# Shaping a nanobody against a RelE family toxin

The target is a type II toxin-antitoxin system RelE family toxin from Mycobacteriales.

Target sequence: MGLAPDDPRYKIEYERSALAELKRVEPVSQRKAIADAIRDLRFEPRPDGCTKLSGRSGYRIRIGGYRVIYLIDDQADVVTVTMVGNRGAIYKRRN

Starting nanobody, numbered sequentially along the chain: DVQLQASGGGSVQAGGSLRLSCVASQNISLIPYVGWYRQVPGSQRERVALIVVDDPTYAGSVEGRFTISRDNAKNSIYLQMNNLKPEDSAVYYCRAEGRRDYWGQGTQVTVSS

Structure prediction before any mutation:
Amino acid sequence: MGLAPDDPRYKIEYERSALAELKRVEPVSQRKAIADAIRDLRFEPRPDGCTKLSGRSGYRIRIGGYRVIYLIDDQADVVTVTMVGNRGAIYKRRN
Amino acid sequence: DVQLQASGGGSVQAGGSLRLSCVASQNISLIPYVGWYRQVPGSQRERVALIVVDDPTYAGSVEGRFTISRDNAKNSIYLQMNNLKPEDSAVYYCRAEGRRDYWGQGTQVTVSS
């Protein structure tokens, strides 16, 4: 019996501010690359190249000059995107 | 939880147009992945169009003819279908990928030669 190849475990949620940040990314090709990387977390929320944040819950991935900060809830099978921005913007954010 | 109600299907001659609507029972503005799928009896459901955040993507067979959109103020997802062909005949389902997969009940599109 074969496995179902497109049966992801996780679902993606966005905090309101993170979705707004993603919508402002330019150019469209960069926004699509970031959005695709985020959607792929449905299959593997801890991909190669992710970084677990020190001293707190959460993870970071990099796409070009942009970073995505997110939380993983393995009990509810949900990934929550909390921040999207370039390095400077992420460092200044209070979340 | 969230219920999706699809409508706008019907019968149309080849070359015609239809506009499908999908209304959510609750606010879906923070669900960034919404789309339309279709199914012909005896076949698997296939992806027709998907919005990823604000950026639509399409199956090759419908690109240039179909347009997906959403209106968050109306909790609605739309599919404008132009230049319809008999091979577009199917039941069309809307989908929203939130904390759970939400599917509409389907709306029949029938395109005759």
């Amino acid at each position: 019996m074969g496995l179902a190849p497109d049966d992801p475990r996780y679902k993606i949620e966005y905090e309101r501010s993170a979705l707004a940040e993603l919508k402002r990314v330019e150019p469209v090709s960069q926004r699509k690359a970031i959005a695709d990387a985020i959607r792929d977390l449905r299959f593997e929320p801890r991909p190669d190249g992710c970084t677990k944040l020190s001293g707190r819950s959460g993870y970071r991935i990099r796409i070009g000059g942009y970073r995505v900060i997110y939380l993983i809830d393995d009990q509810a099978d949900v990934v929550t995107v909390t921040m999207v921005g370039n390095r400077g913007a992420i460092y200044k954010r209070r979340n | 939880d969230v219920q999706l109600q699809a409508s706008g299907g019907g019968s149309v001659q080849a070359g015609g147009s239809l506009r499908l609507s999908c209304v959510a029972s609750q606010n879906i503005s923070l669900i960034p992945y919404v789309g339309w799928y279709r199914q012909v009896p005896g076949s698997q459901r296939e992806r027709v169009a998907l919005i990823v955040v604000d950026d639509p993507t399409y199956a090759g067979s419908v690109e240039g003819r179909f347009t997906i959109s959403r209106d968050n103020a109306k909790n609605s997802i739309y599919l404008q279908m132009n230049n319809l062909k008999p091979e577009d005949s199917a039941v069309y389902y809307c989908r929203a990928e939130g904390r759970r997969d939400y599917w509409g009940q389907g709306t029949q599109v029938t395109v005759s030669s």

All complexes described here are computer models, and the binding outcomes are predicted from them rather than measured.

## 1. D55→L

Binder D55, in CDR2, forms a salt bridge with target R31 and rests against target K32. With leucine here, predicted binding is improved, and the candidate becomes the parent sequence.

L55 keeps the contact with target K32, while binder D54 switches its salt bridge from target K23 to R31. Leucine probably suits the hydrocarbon stem of the lysine, and one aspartate appears to be enough for the arginine.

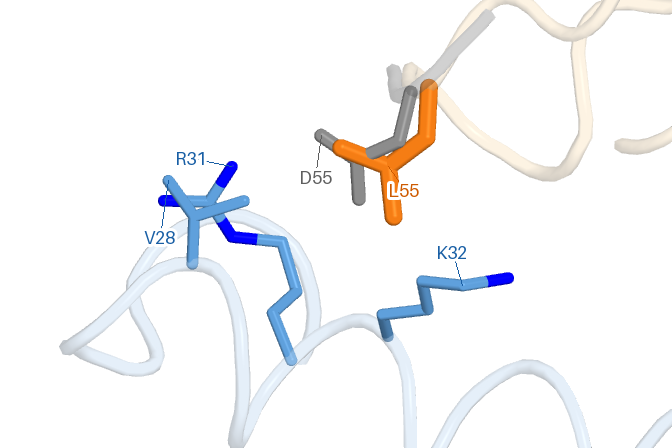
D55→L, with the old side chain in gray, the new one in orange, and target V28, R31 and K32 in blue. These views use one predicted model apiece and draw its polar contacts as dashes; only those that persist from model to model count as bonds in the text.

## 2. L30→Y/Y33→F

In CDR1, binder L30 lies against target R16, while Y33 contacts target I12 and R39 and hydrogen-bonds to target Y14. The candidate comes out far behind in the prediction.

No reliable binding arrangement emerges. Loss of the tyrosine hydroxyl at 33 or added bulk at 30 could be responsible.

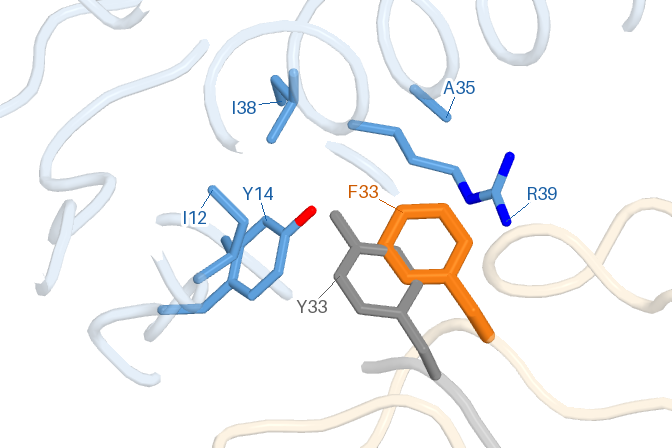
Y33→F near target I12, Y14 and R39.

## 3. Y33→K

Lysine replaces the binder ring that meets target I12, Y14 and R39. Predicted binding is sharply reduced.

The nanobody cannot be placed with confidence. A flexible cation is probably a poor substitute for a flat ring, particularly beside the positive charge of target R39.

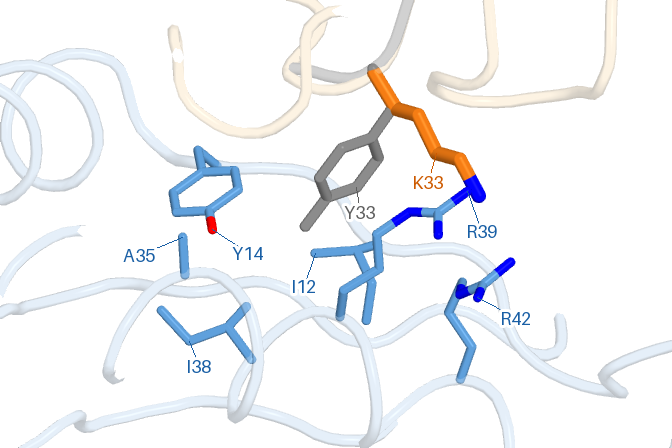
Y33→K laid onto the parent's pose, with target I12, Y14, R39 and R42.

## 4. L30→G/Y33→F

Glycine removes the binder side chain touching target R16, and phenylalanine removes the hydroxyl from the ring beside target I12, Y14 and R39. The prediction puts this pair far behind the parent sequence.

The modeled complex is again uncertain. Both candidates carrying F33 fare badly, which casts suspicion on the missing hydroxyl, but both also lose L30.

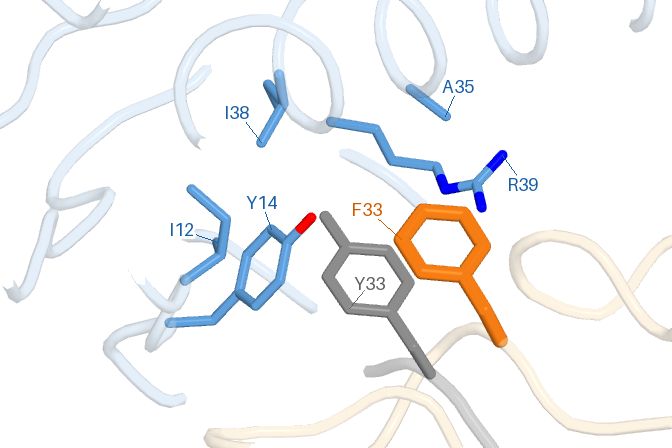
Y33→F among target I12, Y14, A35, I38 and R39.

## 5. P32→V

Binder P32, in CDR1, sits against target Y14. With valine in its place, predicted binding is reduced.

V32 still touches Y14, but binder Y33 leaves target I12 and forms hydrogen bonds with target D36 and the backbone of target A35. The bridge from binder D54 to target R31 also disappears. Proline's constrained backbone may hold the loop in a shape worth more than the new hydrogen bonds.

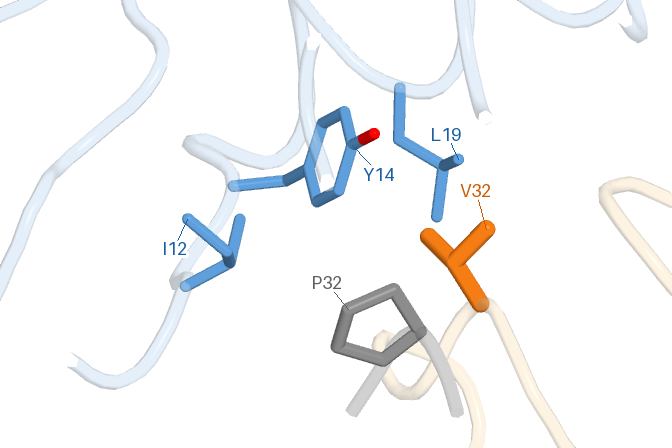
P32→V beside target I12, Y14 and L19.

## 6. Y33→W

This swap enlarges the binder ring that contacts target I12 and R39 and hydrogen-bonds to target Y14. A large reduction in predicted binding follows.

W33 touches target I12, Y14, A35, I38 and R39 but lacks the hydrogen bond, and binder D54 turns from target R31 to K23. Tyrosine's particular shape and polar tip seem to count for more than broad contact.

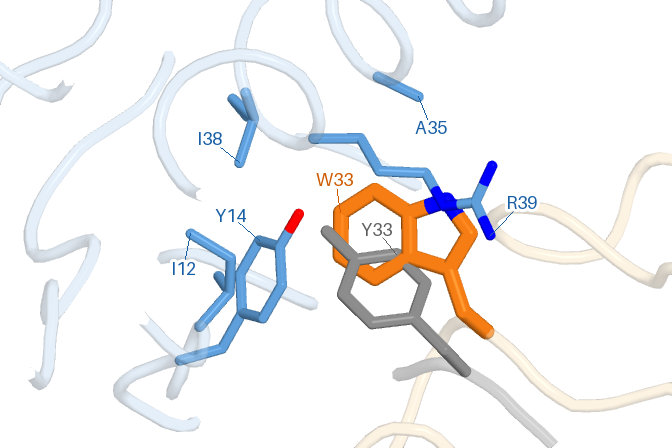
Y33→W with target I12, Y14, A35, I38 and R39.

## 7. G98→W

Binder G98, in CDR3, only grazes target K11 and I12. The tryptophan candidate falls far behind in the prediction.

W98 makes just marginal contact with target K11, I12 and E13. Binder R99 loses its contact with target V78, and D54 trades target R31 for K23. The bulky ring probably disturbs the loop without finding a surface to cover.

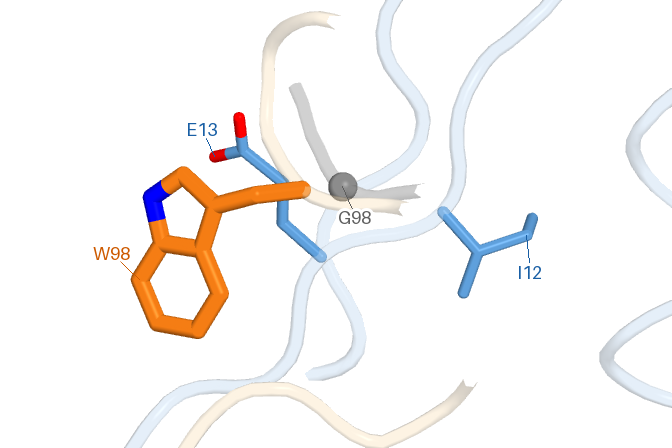
G98→W near target I12 and E13.

## 8. S29→E

Binder S29 lies in CDR1, in faint contact with target L19. With glutamate, predicted binding is essentially unchanged, and the parent sequence keeps its serine.

E29 does form a salt bridge with target R16. At the rim of an interface, such a pair may only repay the cost of shedding water and immobilizing two flexible side chains.

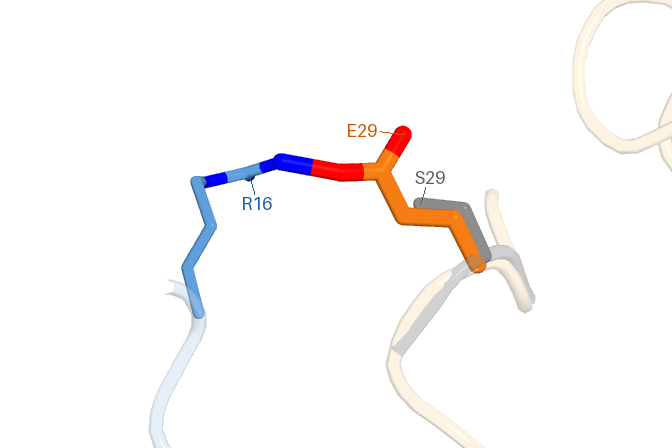
S29→E alongside target R16.

## 9. E97→L

Binder E97, in CDR3, forms salt bridges with target K11, R39 and R42. Leucine leaves predicted binding greatly reduced.

No dependable pose is found. The likely cause is that a hydrocarbon side chain offers nothing to balance this cluster of positive charges.

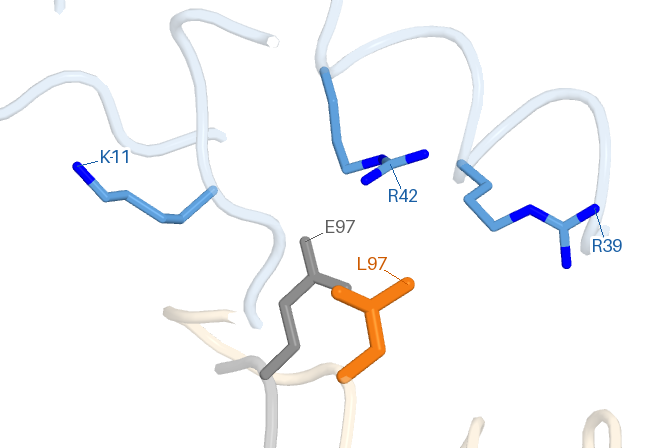
E97→L with target K11, R39 and R42.

## 10. G98→L

Leucine replaces the binder glycine that skims target K11 and I12. This candidate comes out far behind in the prediction.

L98 scarcely reaches K11, and the nanobody shifts. Binder V53 and R99 gain contacts with target R31 and K11 respectively, but Y33 loses target I12 and D54 loses its bridge to R31. As with tryptophan, hydrophobic bulk at 98 appears to unsettle distant contacts.

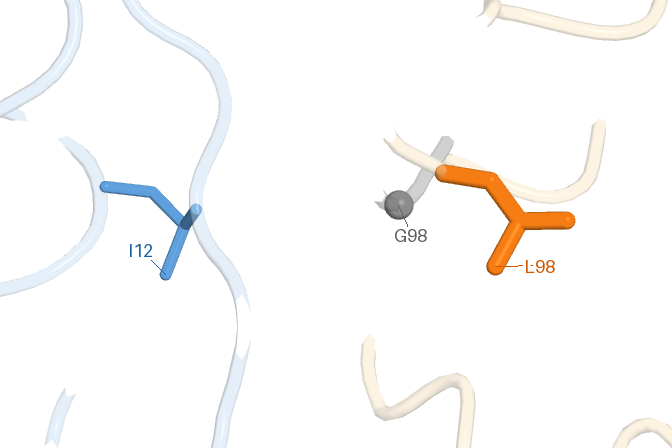
G98→L next to target I12.

## 11. S29→Q

Binder S29, with its light touch on target L19, becomes the longer, uncharged glutamine. Predicted binding is improved, and Q29 joins L55 in the parent sequence.

Q29 only brushes target R16 and L19, while binder R99 gains close contact with target E13. The benefit may be indirect, and the contacts do not clearly explain why glutamine outperforms glutamate.

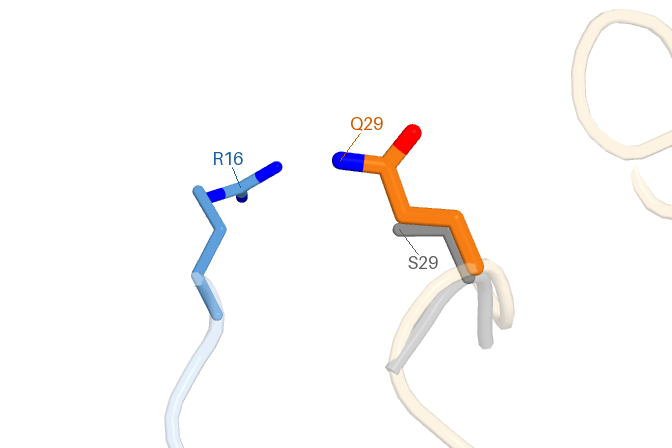
S29→Q beside target R16.

## 12. L50→W/E97→Q

Binder L50, in CDR2, hardly reaches target R39, whereas E97 pairs with target K11, R39 and R42. Swapping both reduces predicted binding severely.

The binding geometry is left in doubt. Glutamine keeps glutamate's shape without its charge, so the result fits a need for an anion at 97, although crowding by W50 could also contribute.

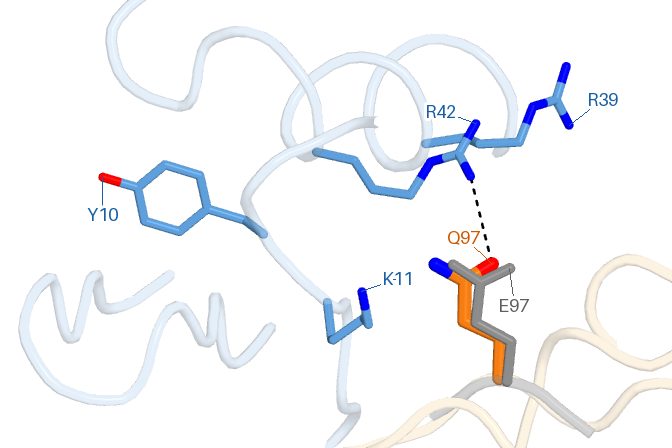
E97→Q with target Y10, K11, R39 and R42.

## 13. P32→F

An aromatic ring replaces the binder proline resting on target Y14. In the prediction, the candidate lands far behind the parent sequence.

There is no trustworthy pose to inspect. Since valine also loses ground, the position probably depends on proline's compact, rigid form more than on hydrophobicity.

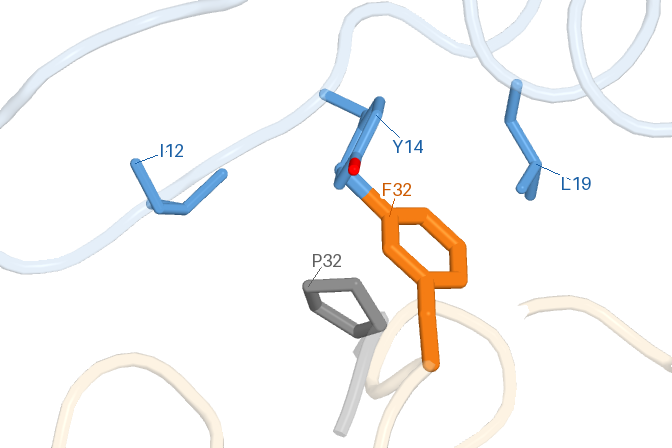
P32→F near target I12, Y14 and L19.

## 14. E97→G

Glycine deletes the binder side chain bridging target K11, R39 and R42. Predicted binding is heavily reduced.

The model settles on no convincing complex. Small and large neutral residues have now each fared badly as single swaps, which points to the missing carboxylate.

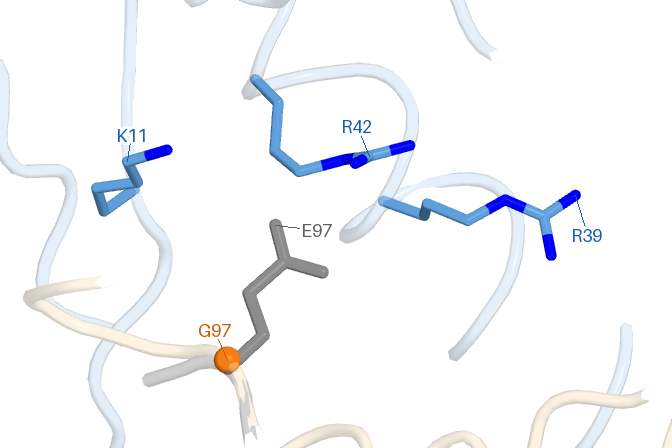
E97→G among target K11, R39 and R42.

## 15. D54→E/R95→Y

Binder D54 pairs with target R31, while R95 in CDR3 sits near the like charge of target K11. The double swap comes out far behind in the prediction.

E54 pairs with target K23 instead, and Y95 makes no consistent target contact. Some contacts are gained, including a hydrogen bond from binder Y33 to target Y14, but binder Y33, V52 and V53 lose target I12, R39 and Y14 respectively. This rearrangement may outweigh any relief of repulsion, though neither swap can be blamed alone.

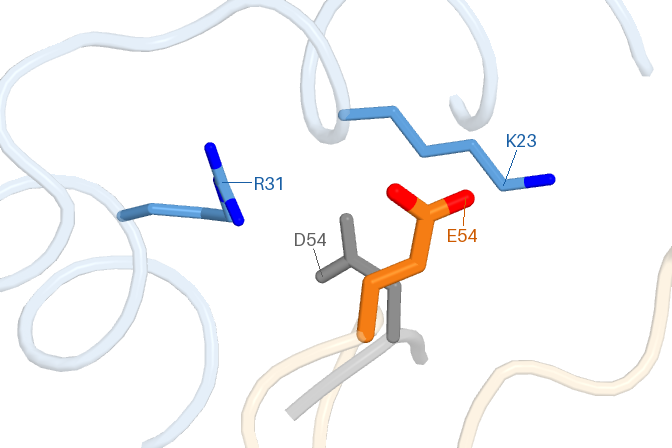
D54→E with target K23 and R31.

## 16. Q29→F/G98→D

Both binder positions make only glancing contact, Q29 with target R16 and L19, and G98 with target K11 and I12. The candidate comes out ahead in the prediction, and both swaps enter the parent sequence.

F29 lightly touches target R16, L19 and K23, and D98 stays at the fringe of target K11 and I12. Binder E97 now lies against K11, keeping that salt bridge but giving up those to target R39 and R42. Aspartate may suit the positive surroundings better than tryptophan or leucine, and phenylalanine may shield some nonpolar surface, but their contributions cannot be separated.

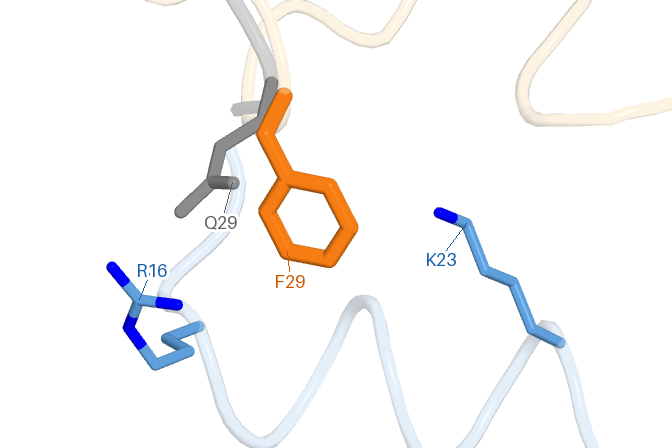
Q29→F near target R16 and K23.

## 17. L50→D/V53→P

Binder L50 is at the edge of target R39, while V53 nestles against target Y14, L19, L22 and K23. With this pair, predicted binding is reduced by a wide margin.

The nanobody's placement becomes unreliable. Proline may distort CDR2 at a hydrophobic patch, or aspartate may be poorly accommodated at 50.

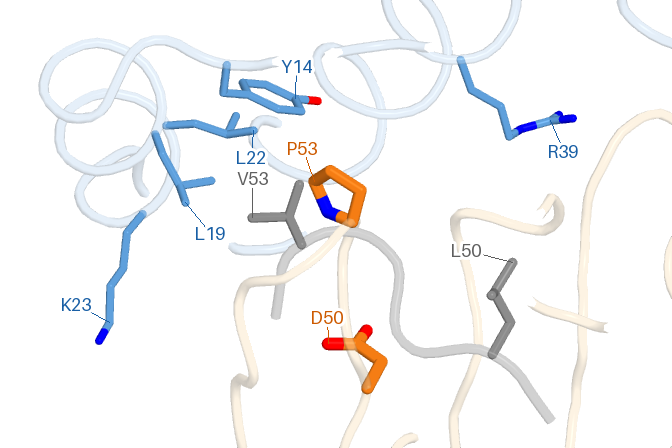
L50→D/V53→P with target Y14, L19, L22, K23 and R39.

## 18. Y33→D/L50→Q

Binder Y33 now rests on target I12 and R39, and L50 just reaches the same arginine. The prediction places this candidate far behind.

No well-defined complex results. An acid near R39 apparently cannot stand in for the aromatic ring, in keeping with other swaps at 33, although Q50 may share the responsibility.

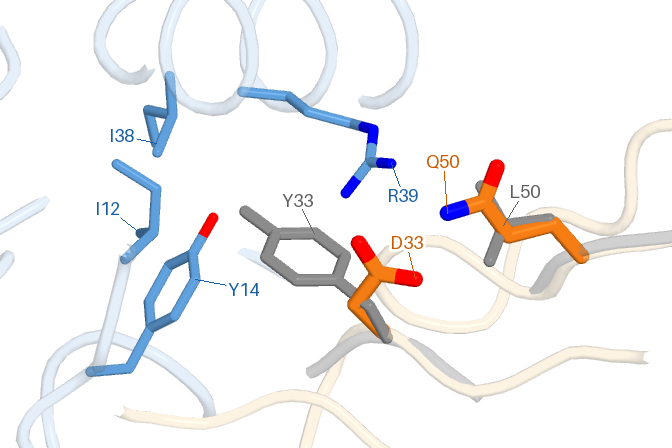
Y33→D/L50→Q laid onto the parent's pose, with target I12, Y14, I38 and R39.

## What the target wants from a binder

The best design is candidate 16, which carries S29→F/D55→L/G98→D relative to the start. Its predicted binding is greatly improved over the starting nanobody, and its interface is modeled with confidence.

Final sequence: DVQLQASGGGSVQAGGSLRLSCVASQNIFLIPYVGWYRQVPGSQRERVALIVVDLPTYAGSVEGRFTISRDNAKNSIYLQMNNLKPEDSAVYYCRAEDRRDYWGQGTQVTVSS

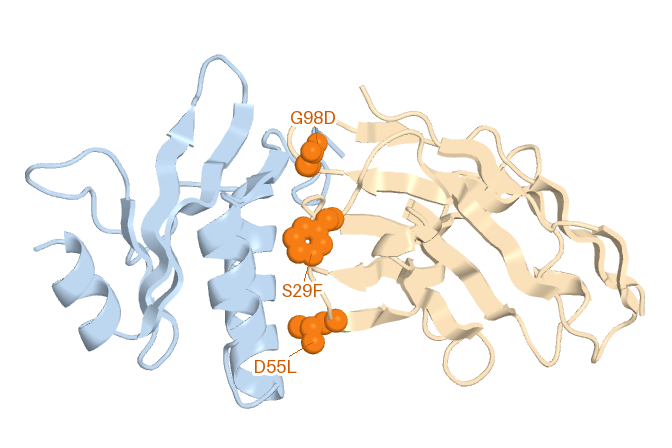
The final complex, with the target in pale blue, the binder in pale orange, and side chains that differ from the start as orange spheres.

The predictions favor a closely fitted nonpolar center, with binder proline 32 against target Y14 and tyrosine 33 against target I12 and R39. Binder V53 covers target Y14, L19, L22 and K23, while L30 and V52 meet target R16 and R39, though none of these three is tested alone.

Around that center, they favor acids facing the target's basic residues, above all glutamate at 97, which ends up paired with target K11. Binder D101 also bridges to K11, D54 to target R31, and the basic R99 to target E13. Leucine is preferred to aspartate at 55, against target K32. The rim allows more freedom: position 29 accepts varied side chains, and phenylalanine there does best in combination with aspartate at 98.

The predictions disfavor replacing binder P32 or Y33, neutralizing E97, and placing a large hydrophobic residue at 98. An added contact or salt bridge does not by itself improve predicted binding, especially when it comes at the expense of the existing fit.